# Shaping a minibinder against a bacterial DUF1653 protein

Let's begin with the surface the binder covers. Our target is a bacterial DUF1653 domain-containing protein, and the site is a set of strands with their adjoining loops, where hydrophobic side chains lie among polar and charged ones.

Here is the target: MNETLPCFSALAQTIAVGNVYVHYNKGLRYKILGIARHSESLEELVVYQALYGENAIWVRPLGMFLENVVIDGHSRPRFKLDS

And here is the starting binder, 70 residues long: MKKDYKEIEQIDAKKKSKHYLRFIPKSNVYELILVEGDRELVMVVPRENVEIISDDIIKVFGLLFRKLKQ

Here is the predicted structure of the unmutated complex.
């Protein structure tokens, strides 16, 4: 059995790992640490770390991380790469 | 029964102590294991994010982990 995880999906590869994303609501900043995989189902998740407070590590399913939200009638990414 | 990995536990977290590292000797990589309820989430740690502090302490993503001792 191969000890390394399989390659991540093309969608997962669109995540700019190592970069900072800004959350839509309060503009809080998070650094993307990597893509995780559920050990049983192999579901892909985004792992990110708050750049505030106690630097808590959060996870969110890949699809939910990439979702848009509607703000003032405009669709915006929930997390936007910080420029 | 021997595992194909060595466990390394986080030592600086108040409520984040459920995260730990797993060192995989055969592939010489560290994995960050995120425990969420009854499930484990596995992420391979990039080499540049691993900092050896001492013989038994490793810093990963700014968090401290201690190697288990006998």

Every structure and every effect on binding described here is a computational prediction, not a measurement. In each round, substitutions go into the binder, always starting from the best design so far.

## Round 1: glutamate 36 to tyrosine, arginine 39 to isoleucine

Glu36, on the binder's third strand, rests against target Val59. Arg39, on the fourth, touches target His38 and forms a salt bridge with target Glu43.

So, this variant versus the start: it is predicted to bind more weakly, and we keep the start. Its placement on the target is uncertain, so the contacts cannot tell us why.

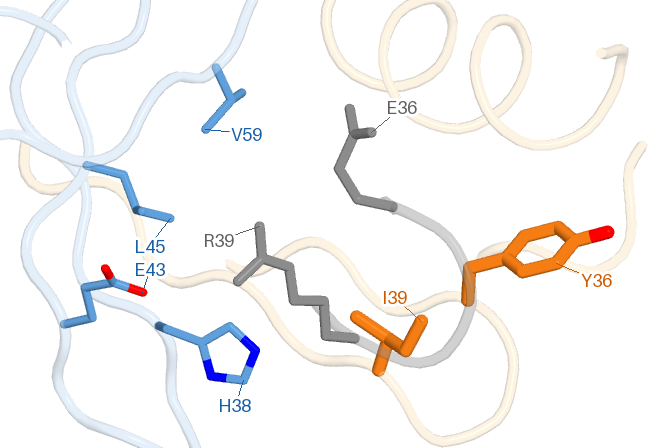
Arginine 39 to isoleucine and glutamate 36 to tyrosine, with old side chains gray, new ones orange, and target His38, Glu43, Leu45 and Val59 blue. Here and below, any dashes link polar atoms that lie close in one sampled model; the description keeps to bonds found in a majority of the models.

## Round 2: glutamate 40 to lysine, valine 42 to leucine

Both positions lie on the fourth strand and make backbone-to-backbone hydrogen bonds, Glu40 with target Ser39 and Val42 with target Arg37.

The computed verdict is destabilizing for binding, and the start stays. No reliable arrangement emerges, so we cannot say whether those bonds survive.

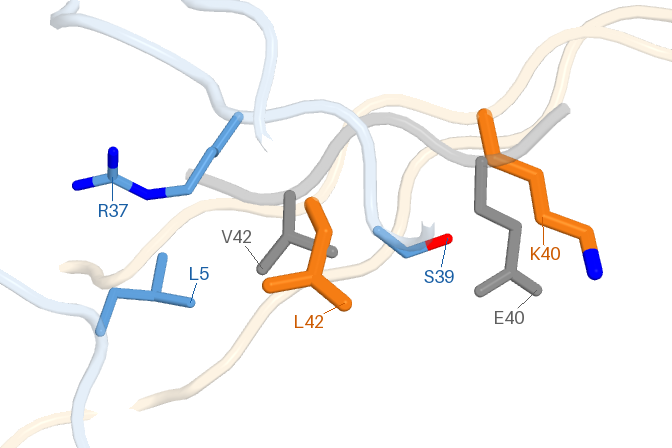
Valine 42 to leucine and glutamate 40 to lysine, overlaid on the earlier pose near target Arg37 and Ser39.

## Round 3: arginine 39 to methionine, leucine 41 to alanine

On the same strand, Arg39 meets target His38 and Glu43, while Leu41 lies against target His38, Leu45 and Val59.

According to the structural model, the pair greatly increases binding, and we carry both forward. Met39 now contacts target Val59, Ala41 only grazes the surface, and binder His19 gains a hydrogen bond to the backbone of target Ile57. Less bulk at 41 may let the strand settle while flexible methionine covers the hydrophobic surface, but we cannot credit either alone.

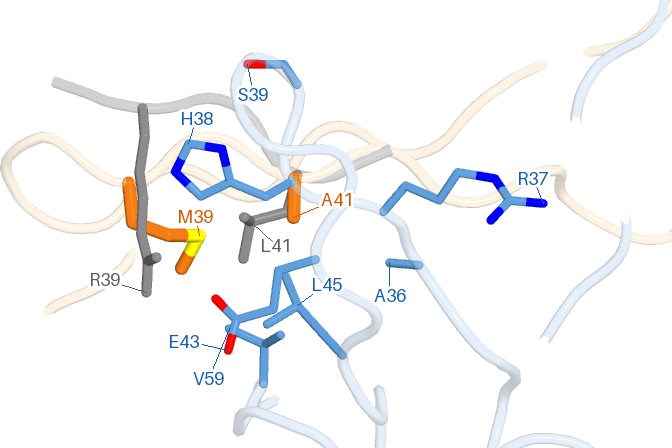
Leucine 41 to alanine and arginine 39 to methionine, with target His38, Glu43, Leu45 and Val59.

## Round 4: glutamate 40 to threonine, leucine 63 to asparagine

Glu40 touches target Ser39 and bonds to it through the backbone. Leu63, on the seventh strand, leans on target Ile57.

Against the best design so far, this variant is predicted to bind far more weakly, so we drop it. It has no dependable pose, though a polar amide is plausibly a poor partner for isoleucine.

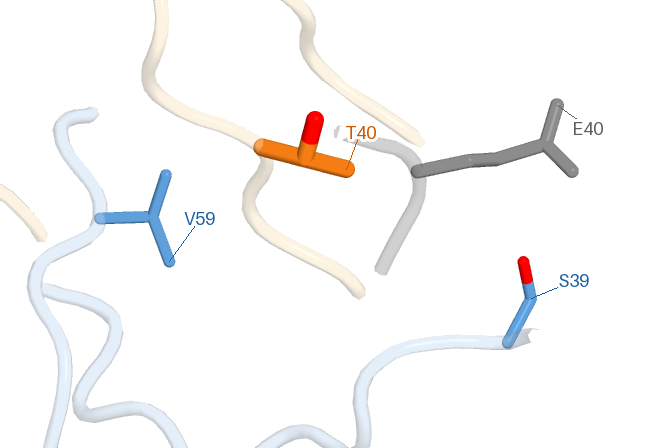
Glutamate 40 to threonine, overlaid on the earlier pose beside target Ser39 and Val59.

## Round 5: glutamine 10 to aspartate, isoleucine 11 to histidine

Now we move to a binder loop, where neither residue keeps steady contact with the target.

The predicted verdict is stabilizing, and both substitutions go forward. His11 makes no lasting contact, Asp10 sits near the like charge of target Glu54, and binder Leu32 leaves target Ile57. These contacts do not explain the gain.

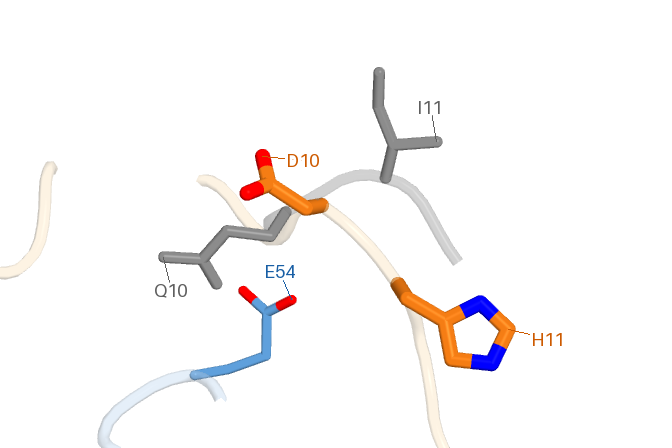
Glutamine 10 to aspartate and isoleucine 11 to histidine, with target Glu54.

## Round 6: glutamate 9 to histidine, lysine 15 to asparagine

These binder loop residues also lack a regular partner on the target.

In the model, the pair leaves binding about the same, and we keep neither. Asn15 touches target Glu54 and Ala56, and its backbone bonds to Glu54, but binder Met39 loses target Val59 and binder Glu40 loses a hydrogen bond to target Ser39. Gains and losses may cancel.

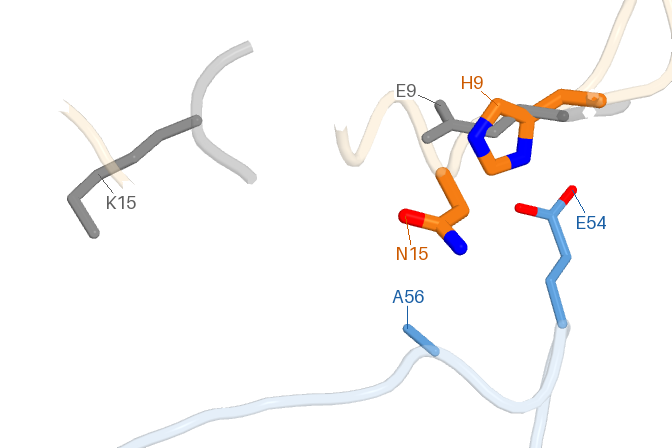
Lysine 15 to asparagine and glutamate 9 to histidine near target Glu54 and Ala56, with the old binder overlaid on the new pose.

## Round 7: aspartate 10 to tyrosine, glutamate 40 to asparagine

Asp10 lies near target Glu54, and Glu40 bonds to target Ser39 through both backbone and side chain.

Compared with the best design so far, we expect weaker binding, and set the variant aside. Tyr10 finds no steady partner, and Asn40 keeps only the backbone bonds. The missing side-chain bond may matter more than the new salt bridges from binder Lys14 and Lys16 to target Glu54.

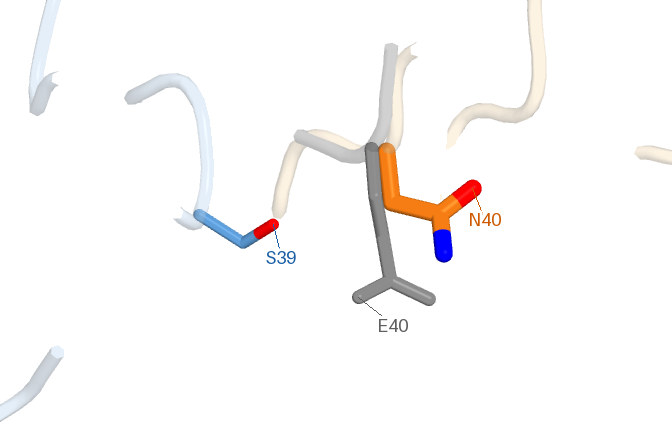
Glutamate 40 to asparagine, beside target Ser39.

## Round 8: glutamate 40 to glutamine, methionine 43 to leucine

Glu40 holds target Ser39. Farther along the fourth strand, Met43 spreads across target Leu33, Gly34, Ile35, Ala36 and Val47.

The computed verdict is strongly destabilizing, and neither stays. Gln40 lacks the side-chain bond, Leu43 misses target Ile35 and Ala36, and binder Val42 loses its backbone bond to target Arg37. Branched leucine may fit poorly where slender methionine lies flat, loosening the strand pairing.

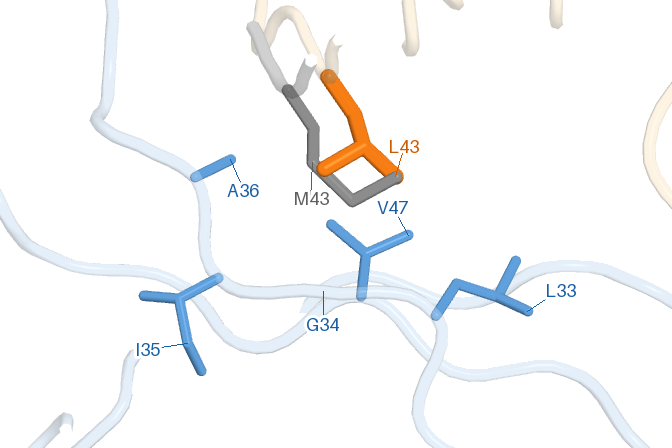
Methionine 43 to leucine, among target Leu33, Gly34, Ile35, Ala36 and Val47.

## Round 9: histidine 19 to tryptophan, glutamate 40 to histidine

His19, on the second strand, touches target Ile57 and bonds to its backbone. Glu40 has its bonds to target Ser39.

According to the model, these substitutions sharply decrease binding, so we discard them. Trp19 touches target Ile57 and Val59, but both positions lose their side-chain hydrogen bonds. Binder Leu34 and Met39 also lose hydrophobic contacts, which suggests that the large ring may crowd the interface.

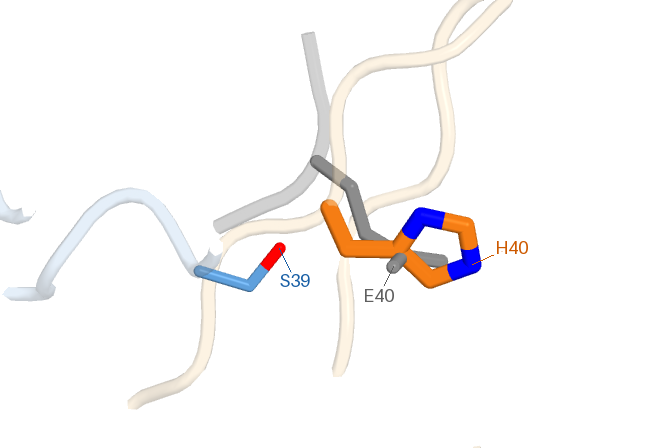
Glutamate 40 to histidine, beside target Ser39.

## Round 10: aspartate 10 to glutamine, lysine 15 to asparagine

Back in the loop, Asp10 is close to the negative charge of target Glu54, and Lys15 has no steady contact.

So, this variant versus the best design so far: it is predicted to bind more tightly, and we adopt it. Gln10 rests on target Glu54, while Asn15 bonds to the backbone of target Ile57 and touches target Trp58. Relief of charge repulsion and a new anchor may both help. Notice that Asn15 brings no net gain in round 6, so its value may depend on its neighbours.

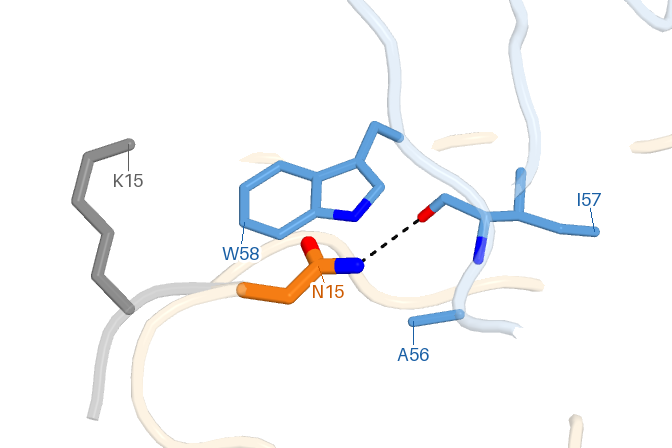
Lysine 15 to asparagine near target Ala56, Ile57 and Trp58, with the old binder overlaid on the new pose.

## Round 11: glutamate 36 to glutamine, phenylalanine 61 to methionine

Glu36 now forms a salt bridge with target Arg60. Phe61, in a loop, covers target Leu33, and its backbone bonds to target Gln49.

The modelled verdict is destabilizing, so we keep the old residues. Gln36 trades the bridge for contact with target Val59 and a bond to the backbone of target Ile57, which binder His19 loses. Met61 keeps target Leu33 but loses Gln49. Giving up the charge pair and the established bonds probably costs more than the new contacts return.

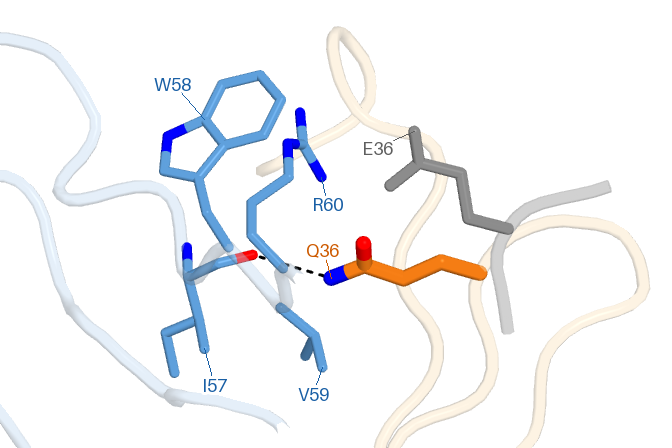
Glutamate 36 to glutamine, with target Ile57, Trp58, Val59 and Arg60.

## Round 12: glutamate 40 to glutamine, alanine 41 to tyrosine

Glu40 bonds to target Ser39, and its neighbour Ala41 just brushes target Ala36 through Ser39 and Leu45.

The model shows a large decrease in binding, and we pass on both. Tyr41 presses against target Arg37, His38, Leu45 and Val59, yet Gln40 lacks the side-chain bond and binder Glu36 loses its salt bridge. The ring may wedge the surfaces apart, so more contact at one position need not help.

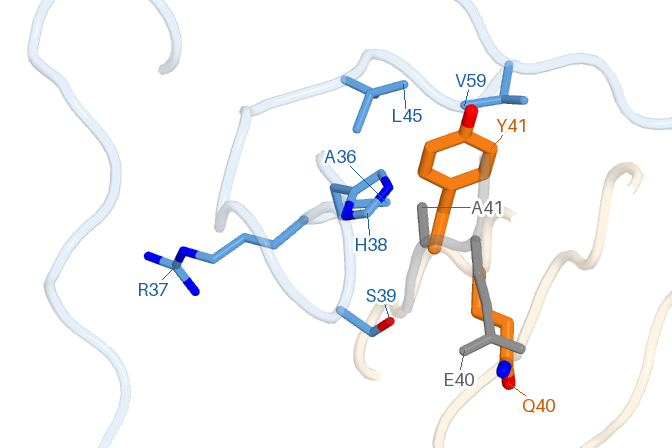
Alanine 41 to tyrosine and glutamate 40 to glutamine, with target Arg37, His38, Ser39, Leu45 and Val59.

## Round 13: methionine 39 to valine, valine 42 to leucine

Met39 now lies on target Leu45 and Val59, and Val42 pairs its backbone with target Arg37.

This variant and the best design so far are predicted to bind about equally, so nothing changes. Val39 only skims target His38, while Leu42 keeps the backbone bond and adds contact with target Ser39. Either the effects offset each other or both positions have some latitude.

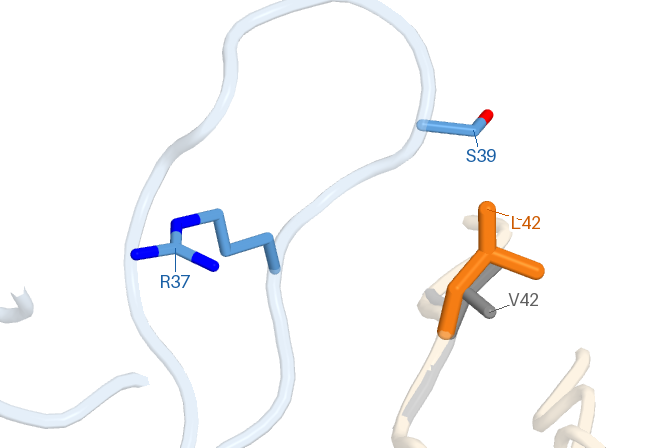
Valine 42 to leucine, beside target Arg37 and Ser39.

## Round 14: lysine 3 to tyrosine, phenylalanine 61 to tyrosine

Lys3 sits in a loop without a steady target partner. Phe61 meets target Leu33 and Gln49.

The computed verdict is roughly neutral, and we carry neither forward. Tyr3 makes no lasting contact, and Tyr61 preserves both interactions, presumably because it retains the aromatic ring.

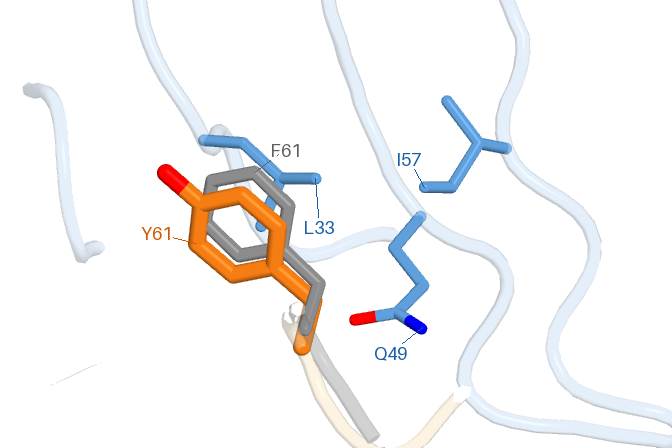
Phenylalanine 61 to tyrosine, with target Leu33, Gln49 and Ile57.

## Round 15: asparagine 15 to serine, leucine 34 to glutamine

Asn15 links its loop to target Ile57 and Trp58. Leu34, on the third strand, covers target Val47 and Val59.

According to the structural model, binding falls steeply, and both substitutions are dropped. Ser15 has no steady contact, Gln34 retains only target Val59, and binder Glu36 loses its salt bridge. Serine may be too short to reach, and polar glutamine probably suits the valines poorly.

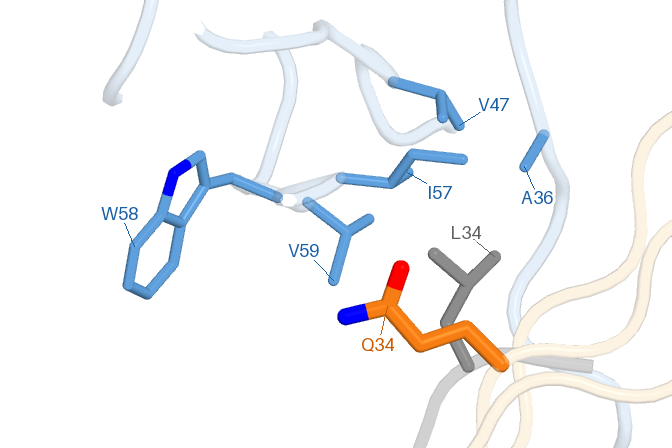
Leucine 34 to glutamine, with target Val47, Ile57 and Val59.

## Round 16: glutamate 31 to methionine, leucine 63 to tyrosine

Glu31, on the third strand, has no regular target contact, while Leu63 sits against target Ile57.

Next to the best design so far, the variant is expected to bind more weakly, and we leave it behind. Met31 finds no partner. Tyr63 keeps target Ile57 and bonds to the backbone of target Asn55, but binder His19 loses Ile57 altogether and binder Met43 loses target Ile35. The larger ring may displace them.

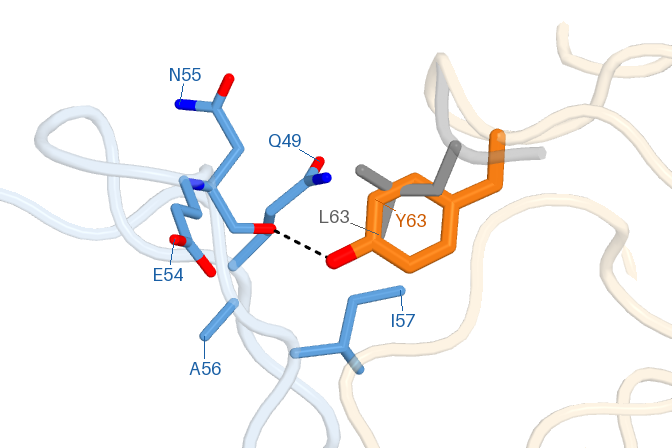
Leucine 63 to tyrosine, with target Gln49, Asn55 and Ile57.

## Round 17: asparagine 15 to glycine, histidine 19 to isoleucine

Both binder residues bond to the backbone of target Ile57. Asn15 also touches target Trp58, and His19 rests on Ile57 itself.

The predicted verdict is destabilizing, so neither is kept. Gly15 hardly reaches target Trp58, and Ile19 touches target Ile57 without bonding. Binder Glu36 and Glu40 lose their side-chain interactions too. A likely cause is that neither new residue has a side chain able to hydrogen-bond.

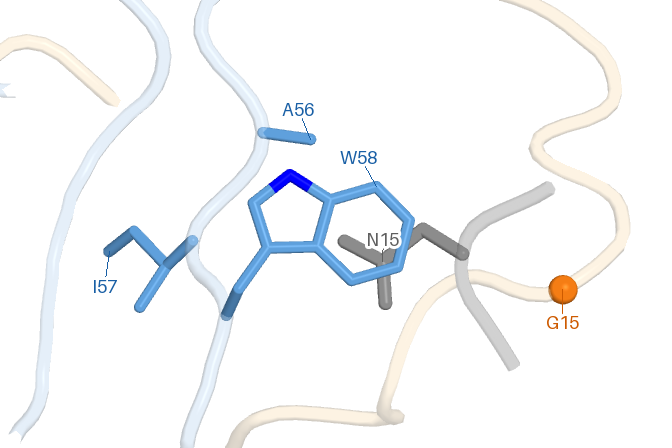
Asparagine 15 to glycine, with target Ala56, Ile57 and Trp58.

## What this target wants from a binder

The best design overall comes from round 10 and is predicted to bind far better than the start. It differs by His11, Asn15, Met39 and Ala41, with position 10 back at glutamine.

Here is its sequence: MKKDYKEIEQHDAKNKSKHYLRFIPKSNVYELILVEGDMEAVMVVPRENVEIISDDIIKVFGLLFRKLKQ

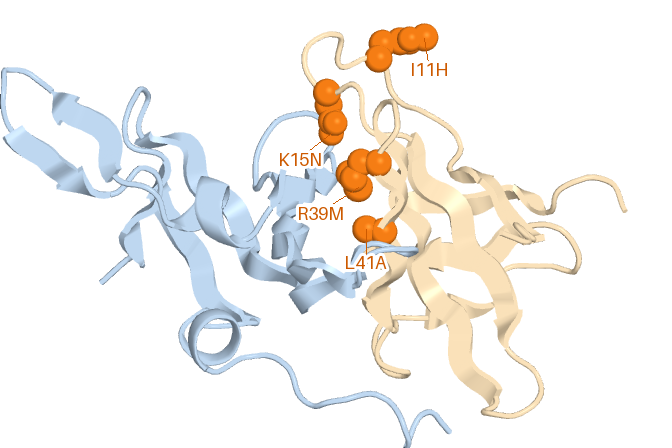
The whole final complex, with the target pale blue, the binder pale orange, and side chains that differ from the start as orange spheres.

Because substitutions come in pairs, our lessons about single positions are inferences. The predictions favor a fourth strand whose backbone pairs with target Ser39 and Arg37 through binder positions 40 and 42. That strand does best with glutamate at 40, a small residue at 41 and flexible methionine at 43.

Beside it, they favor hydrophobic cover: binder Leu34 and Met39 over target Val47, Leu45 and Val59, binder Leu63 on target Ile57, and an aromatic ring at 61 on target Leu33. They also favor polar anchors, with binder Asn15 and His19 bonding to the backbone of target Ile57, and binder Glu36 pairing with target Arg60. Binder positions 39 and 42 appear to tolerate some hydrophobic exchange.

What the predictions suggest avoiding is bulky rings at binder positions 19, 41 and 63, polar amides at 34 and 63, and any new contact that comes at the expense of those anchors.